Target, a DUF6385 domain-containing protein from Paenibacillus (possibly one domain of it): MSKKTRHCLRKGRSCLPPRCKKNGESKKPCGSNRKPASPFFSEQVFADISTTDDFIALPPQDTSNKSVYSYAVVNKGSEPVLAQVEIGPNGRDYTIDVEEVVPTGATAVVVPARFQRFTRLLVRSLNVGKPTGVTVYFQSQRAR

Starting binder, a 112-residue nanobody (VHH): EVQLVESGGGLVQAGGSLRLSCVASGINASLKYAAWYRQPPGNERDWVATIINSNPDYADSVKGRFTVSRDNAKNTLYLQMNSLEPEDTATYYCWDMQKEIWGQGTLVTVSS

Predicted starting complex, target first:
Amino acid sequence: MSKKTRHCLRKGRSCLPPRCKKNGESKKPCGSNRKPASPFFSEQVFADISTTDDFIALPPQDTSNKSVYSYAVVNKGSEPVLAQVEIGPNGRDYTIDVEEVVPTGATAVVVPARFQRFTRLLVRSLNVGKPTGVTVYFQSQRAR
Amino acid sequence: EVQLVESGGGLVQAGGSLRLSCVASGINASLKYAAWYRQPPGNERDWVATIINSNPDYADSVKGRFTVSRDNAKNTLYLQMNSLEPEDTATYYCWDMQKEIWGQGTLVTVSS
Repeated sequence: MSKKTRHCLRKGRSCLPPRCKKNGESKKPCGSNRKPASPFFSEQVFADISTTDDFIALPPQDTSNKSVYSYAVVNKGSEPVLAQVEIGPNGRDYTIDVEEVVPTGATAVVVPARFQRFTRLLVRSLNVGKPTGVTVYFQSQRAR
Repeated sequence: EVQLVESGGGLVQAGGSLRLSCVASGINASLKYAAWYRQPPGNERDWVATIINSNPDYADSVKGRFTVSRDNAKNTLYLQMNSLEPEDTATYYCWDMQKEIWGQGTLVTVSS
């Protein structure tokens, strides 16, 4: 836009965005274009998870009304963590979609590679008897 | 095997309070990583609250009104529900995050 972006142009032309200059015969009336609904941001935080040798399954997320979403796994502890993203159609039946090892001191962002209505994150200690402390964020934007 | 049994549901007027309990029983029963869910009539199950070790977390719709706690000696998870609204009407379920098992649910009905 005006910062680095001018509304366009170039060479001394006006850079005002086009207004509804024509009320096309085939198009909706110019004034009917309400701004698209703003994305609605939401966040769930699962703080201070102490991992165990068994997976801890975090609550499922229903993604049917979310346009963008991802998990962040923040490993501030002293051992690596194994994170799995599962997906499924009904909140009961799941398949593994993405798996990642998050080293000590690292943050990994993981997101389902394939779409299904429900997704969940599972975490466990990578190495037997070697727990770590992690915090997990689930962040999303709701479509209108 | 491990079993979860919820109790404490019932009919309450808007603005009222209820305390739900979830008792875990069986060998190696534990509610160290546990959650409360609810299923409104005709809808899917929604997450309500989680307790991870001693750290509770809540859905936005219940923050400030609901409190989750655990009594380790009794293997019991609690959900204290205050300032209840008709929208809180649901069957409430306890869930063990490690064993991935549900209780049978307890019905809460909030009348206006």

The site centred on a loop-rich stretch of the target from Ala47 to Pro60, bordered by the strand residues Gln44, Val45, Phe46, Arg120 and Leu122. It offered hydrophobic side chains, exposed backbone groups and charges of both signs. The nanobody met it with all three CDR loops and with framework Tyr37 and Trp47, which lay against target Pro59. Numbering runs sequentially along each chain and follows no antibody scheme.

Every structure and outcome here was computed, not measured. Each candidate was compared with the baseline, the best design up to that point.

## Candidate 1: Gln98Arg

Gln98Arg, in CDR3, brought a large gain in predicted affinity over the starting design. The glutamine had hydrogen-bonded to target Thr52 and rested against Ile56. The arginine packed on Thr52 instead and formed a salt bridge with target Asp54, so its long, positively charged side chain appeared well matched to this acidic part of the loop.

Contacts also appeared elsewhere: salt bridges from binder Lys99 to target Asp54 and from binder Glu44 to target Arg92, and a hydrogen bond from binder Asp57 to target Gln44. The benefit may therefore have included a better seating of the whole nanobody. This candidate became the baseline.

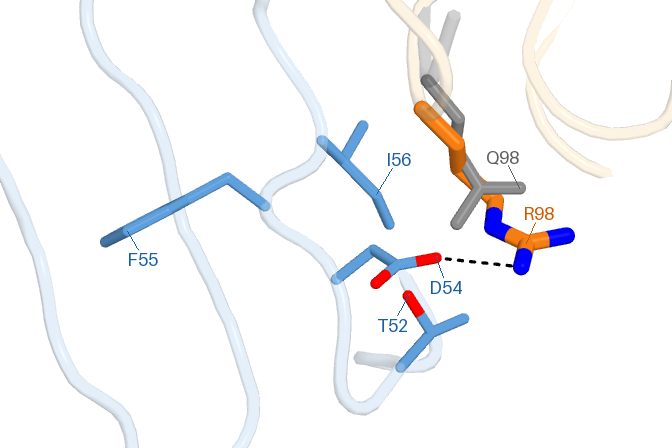
Gln98Arg beside target Thr52, Asp54 and Ile56, with the old side chain in gray, the new one in orange and target residues in blue. Dashes in these pictures mark polar contacts in a single prediction; the text goes by what most predictions agree on, which may be fewer bonds.

## Candidate 2: Glu100Trp

Glu100Trp was predicted to be strongly unfavorable. In the baseline, this CDR3 glutamate touched target Ala57 and paired with Arg120. With tryptophan, no reliable binding pose emerged, so there were no new contacts to interpret. Losing the charge pair and adding a bulky ring could both have contributed. The mutation was dropped.

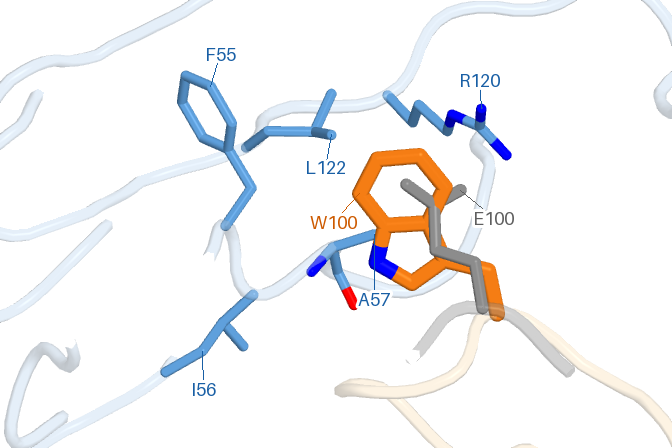
Glu100Trp near target Ala57, Arg120 and Leu122.

## Candidate 3: Asn53Tyr

The Asn53Tyr mutant looked like a long step backward in the prediction. Asn53, in CDR2, had hydrogen-bonded to the backbone of target Asp48, whereas the mutant could not be placed on the target with confidence. Tyrosine can also form hydrogen bonds, but its hydroxyl lies much farther out than an asparagine amide, probably too far for the same partner. Asn53 stayed.

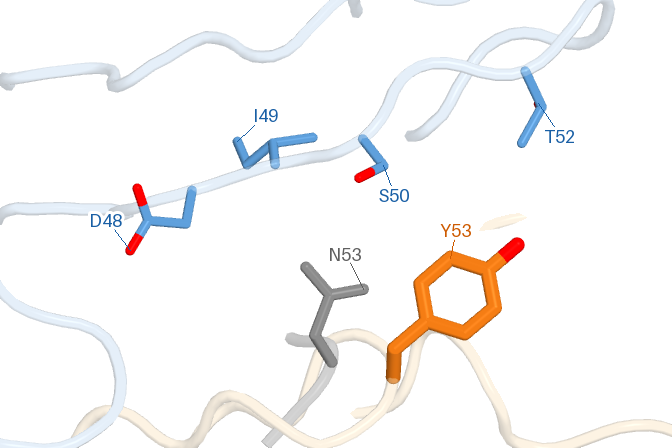
Asn53Tyr alongside target Asp48, Ile49 and Ser50.

## Candidate 4: Tyr33Arg

Tyr33Arg sharply lowered the expected affinity and was discarded. This CDR1 tyrosine did two jobs, hydrogen-bonding to the backbone of target Ser50 and packing against Ile56. The arginine variant had no dependable pose. A flexible, charged side chain was presumably a poor substitute for a rigid ring beside a hydrophobic residue.

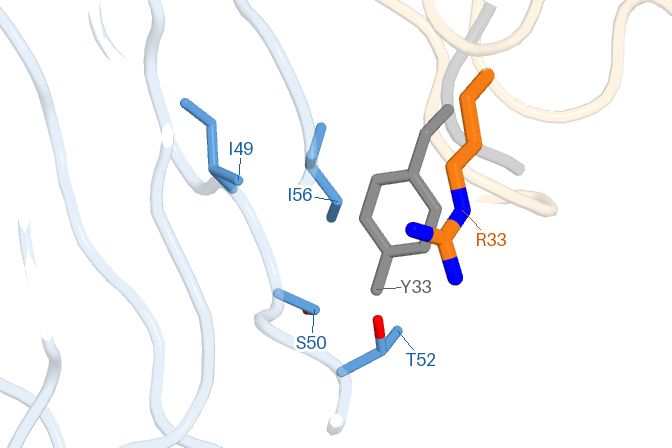
Tyr33Arg with target Ser50, Thr52 and Ile56.

## Candidate 5: Tyr33Met

Modelling Tyr33Met suggested much poorer binding, and the baseline stood. The position of the binder was again uncertain. Methionine could in principle have packed on target Ile56, but it had no hydroxyl for the Ser50 backbone and no flat ring. Hydrophobic character alone seemed insufficient.

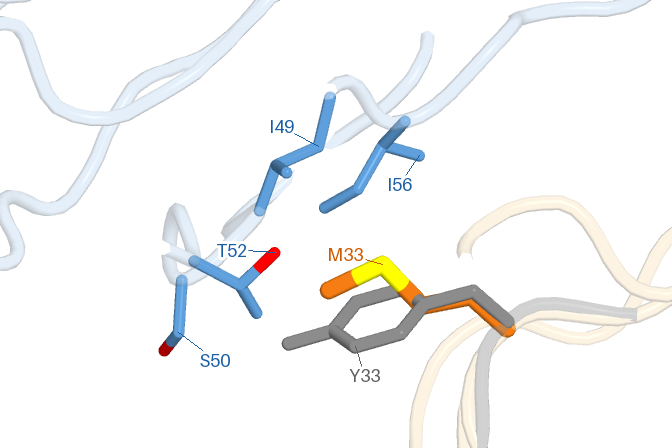
Tyr33Met laid onto the baseline pose, near target Ser50 and Ile56.

## Candidate 6: Arg98Tyr

The model indicated that Arg98Tyr greatly weakened the interface. The arginine's packing on target Thr52 and salt bridge to Asp54 gave way to an unresolved pose. Loss of charge was unlikely to be the whole explanation, since the starting design had formed an interface with neutral glutamine here. The broad, stiff ring may also have fitted badly. Arg98 was retained.

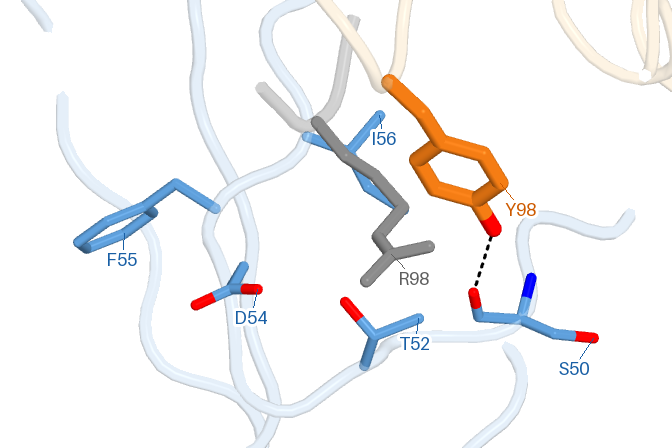
Arg98Tyr next to target Thr52, Asp54 and Ile56.

## Candidate 7: Ile52Phe

Ile52Phe caused a steep decline in predicted affinity. The CDR2 isoleucine had nestled against target Phe46 and Ile49. Phenylalanine kept the Phe46 contact but exchanged Ile49 for Leu58. Two nearby hydrogen bonds to the target backbone also vanished, from binder Asn53 to Asp48 and from binder Asn55 to Ala47.

The larger ring probably shifted CDR2 out of register, showing how a side chain can find hydrophobic partners while costing its neighbours their contacts. It was not carried forward.

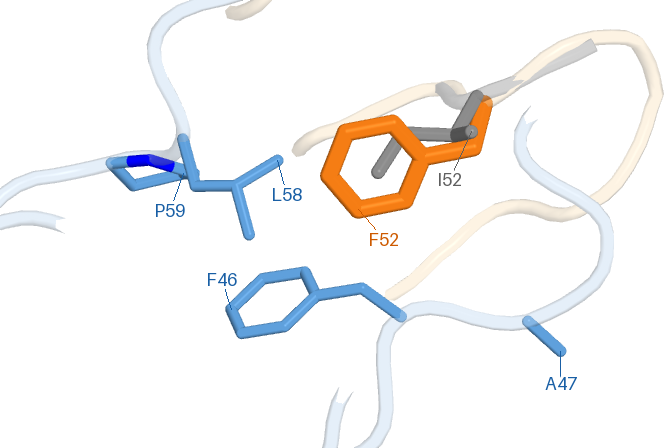
Ile52Phe near target Phe46 and Leu58, with the old binder laid onto the new pose.

## Candidate 8: Glu100Tyr

Glu100Tyr was computed to be highly unfavorable and was set aside. No trustworthy pose remained to replace the glutamate's contacts with target Ala57 and Arg120. Aromatic rings can stack against arginine, yet neither tyrosine nor tryptophan served here. Both results were consistent with a need for negative charge, although they could not separate charge from size.

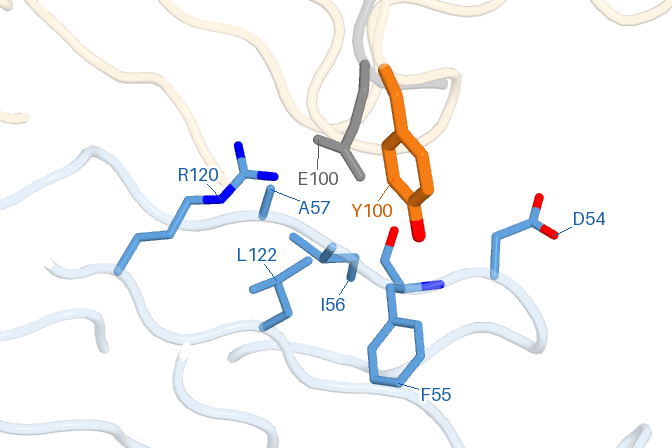
Glu100Tyr laid onto the baseline pose, near target Ala57 and Arg120.

## Candidate 9: Asn55Val

The Asn55Val mutant looked like a step backward in modelled binding, though a milder one than the preceding losses. Asn55, in CDR2, had hydrogen-bonded to the backbone of target Ala47, while valine made no persistent contact with the target. Its nonpolar side chain could not supply such a bond, which likely explained the decline. The baseline was unchanged.

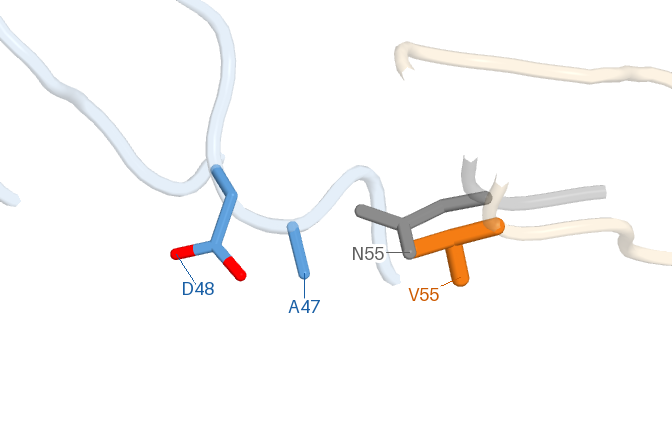
Asn55Val beside target Ala47 and Asp48.

## Candidate 10: Arg98Glu

Arg98Glu cut the predicted affinity severely and left no credible pose. It put a negative charge where arginine had packed on target Thr52 and paired with Asp54, plausibly turning attraction into repulsion. Glutamate is nearly the same shape as the original glutamine, which made charge the likelier culprit. The mutation was rejected.

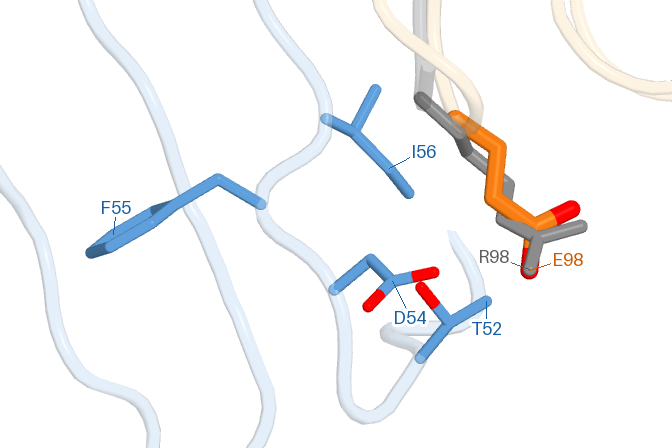
Arg98Glu laid onto the baseline pose, near target Thr52 and Asp54.

## Candidate 11: Arg98His

The calculation for Arg98His pointed to far poorer binding, with no well-defined pose. Histidine is shorter than arginine and mostly uncharged at neutral pH, so it was unlikely to reproduce both the packing on target Thr52 and the bridge to Asp54. Taken together, the variants suggested that this position preferred a flexible chain, ideally a positive one, to a ring or an acid. Arginine remained.

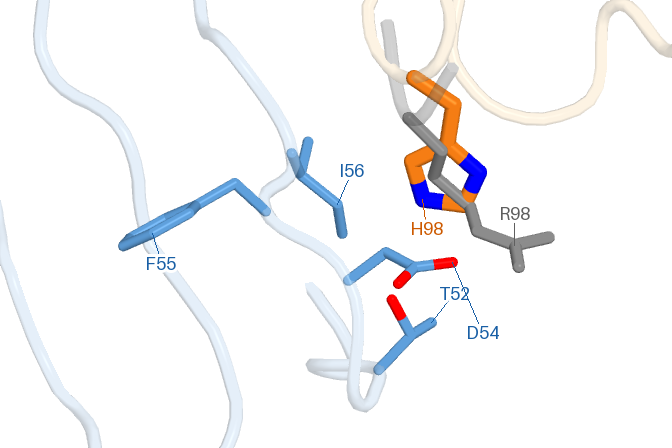
Arg98His with target Thr52, Asp54 and Ile56.

## Candidate 12: Tyr33Ile

In the model, Tyr33Ile weakened the interface drastically, and no convincing complex formed. Isoleucine is short and branched, with no polar group to reach the backbone of target Ser50. As with methionine, being chemically compatible with target Ile56 apparently did not make up for losing the tyrosine. It was not kept.

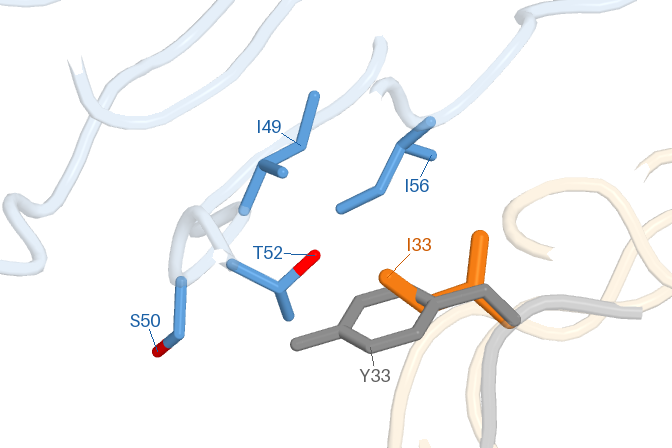
Tyr33Ile laid onto the baseline pose, near target Ser50 and Ile56.

## Candidate 13: Met97Phe

Met97Phe produced a large fall in expected affinity. In the baseline, this CDR3 methionine lay across target Ile56, Ala57 and Leu58, and its backbone hydrogen-bonded to the backbone of Ala57. The mutant had no secure pose. A rigid ring may have been unable to follow that surface while keeping the two backbones close. Met97 stayed.

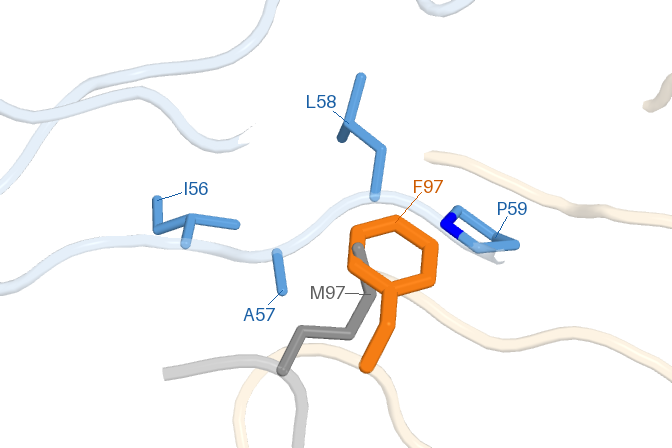
Met97Phe against target Ile56, Ala57 and Leu58.

## Candidate 14: Ile52Arg

Ile52Arg was predicted to be very unfavorable and was dropped. It introduced a long, charged side chain where isoleucine had contacted target Phe46 and Ile49, and the binder's placement became unreliable. Together with the phenylalanine result, this suggested a need for a side chain that was both nonpolar and compact.

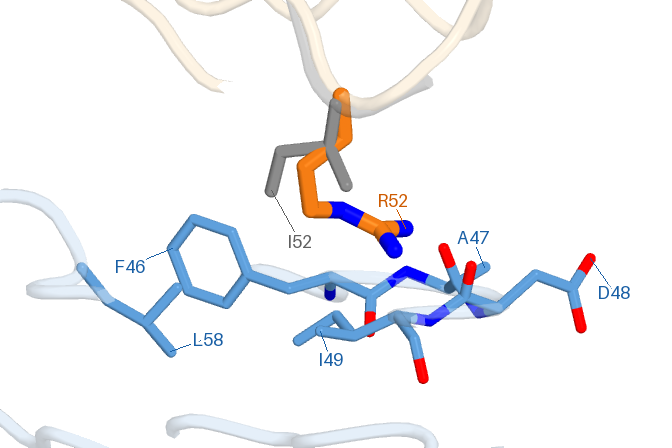
Ile52Arg laid onto the baseline pose, near target Phe46 and Ile49.

## Candidate 15: Met97Ile

The Met97Ile mutant looked like a major setback for predicted binding, despite being a conservative change. No firm pose was found. Isoleucine branches next to the backbone, which may have disturbed the hydrogen bond to target Ala57 or the packing on Ile56 and Leu58. Since phenylalanine also fared badly, methionine's unbranched, pliable shape seemed to matter, and it was retained.

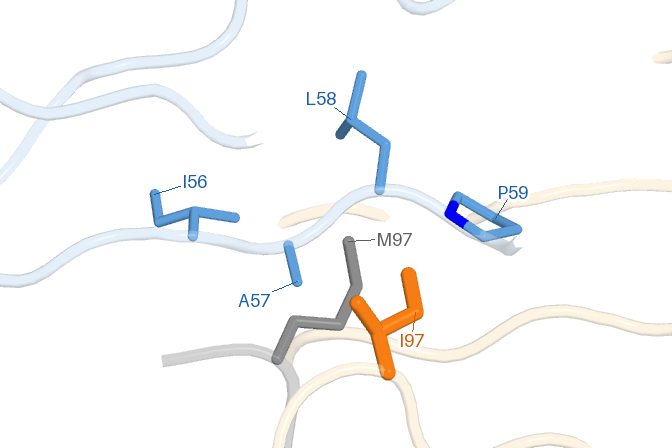
Met97Ile against target Ile56, Ala57 and Leu58.

## Candidate 16: Asn55Gly

Asn55Gly lowered the computed affinity substantially. The hydrogen bond to the backbone of target Ala47 disappeared, and glycine made no lasting contact of its own. Binder Ser54 came to rest on Ala47, but binder Ile52 lost touch with target Ile49. Valine had also forfeited the hydrogen bond, so the heavier penalty here may have reflected a more flexible, rearranged CDR2. The baseline kept its asparagine.

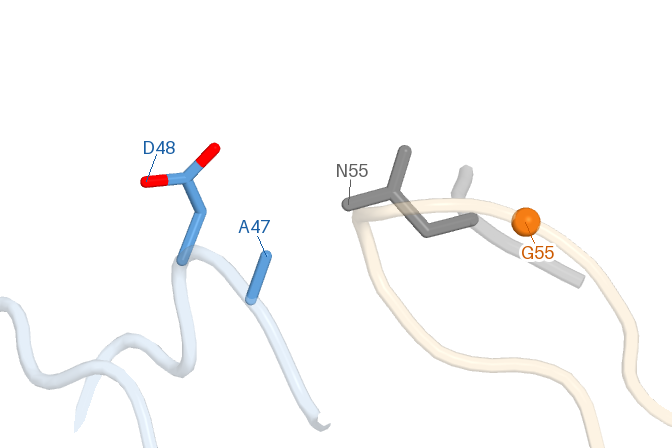
Asn55Gly beside target Ala47 and Asp48.

## Candidate 17: Tyr33Asn

Modelling Tyr33Asn suggested much weaker binding, again without a reliable pose, and it was discarded. Asparagine could form hydrogen bonds but was probably too short to reach the backbone of target Ser50 and cover Ile56. All four replacements thus pointed to the value of tyrosine's ring and distant hydroxyl in combination.

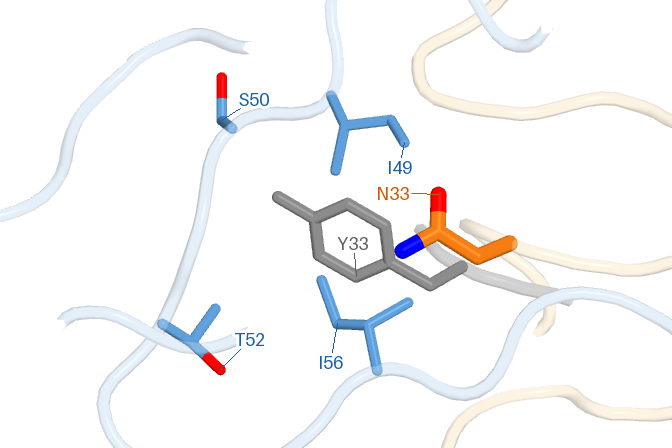
Tyr33Asn near target Ser50, Thr52 and Ile56.

## Candidate 18: Leu31Val

The model indicated that Leu31Val strengthened the interface, clearly but less than the first mutation had. Neither leucine nor valine at this CDR1 position held a consistent contact with the target. Elsewhere, binder Arg98 gained packing against target Ile56. The smaller residue may have let the loops settle differently, but the contacts did not establish a cause. This candidate became the baseline.

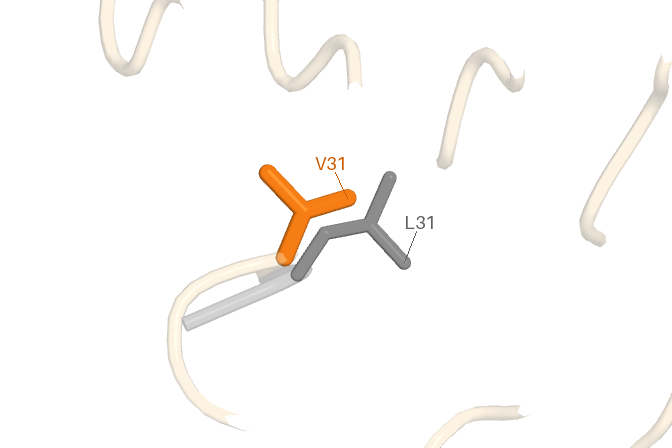
Leu31Val, with no target residue close enough to be drawn.

## The resulting design

The best design overall carried Gln98Arg and Leu31Val: EVQLVESGGGLVQAGGSLRLSCVASGINASVKYAAWYRQPPGNERDWVATIINSNPDYADSVKGRFTVSRDNAKNTLYLQMNSLEPEDTATYYCWDMRKEIWGQGTLVTVSS

Its interface was modelled with confidence, and its predicted binding was far better than that of the starting nanobody. In this complex, binder Arg98 packed on target Thr52 and Ile56, while the salt bridge to Asp54 came from binder Lys99.

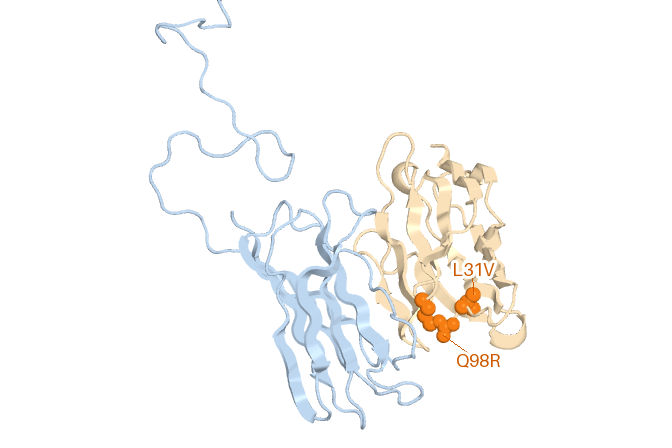
The whole final complex, with the target in pale blue, the binder in pale orange and the side chains that differ from the start as orange spheres.

## What the target wanted from a binder

The predictions favored close, shape-specific packing combined with hydrogen bonds to the target's loop backbone. Binder position 33 called for tyrosine, spanning target Ser50, Thr52 and Ile56. Position 52 suited a compact isoleucine against Phe46 and Ile49, and position 97 a flexible methionine over Ile56 and Leu58, with a backbone bond to Ala57. Asparagines at 53 and 55 secured the backbone of target Asp48 and Ala47.

Complementary charge was also favored, with binder Arg98 and Lys99 near target Asp54 and binder Glu100 facing Arg120. Binder Trp47, on target Gln44 and Pro59, and Asp57, bonded to Gln44, completed the interface, though neither they nor Lys99 were varied. Away from the contact surface, valine was preferred to leucine at 31.

The predictions argued against aromatic replacements at binder positions 52, 53, 97, 98 and 100, a positive charge at 33 or 52, and a negative one at 98. They also disfavored giving up the polar groups at 33 and 55, or assuming that one hydrophobic side chain could stand in for another at 52 or 97.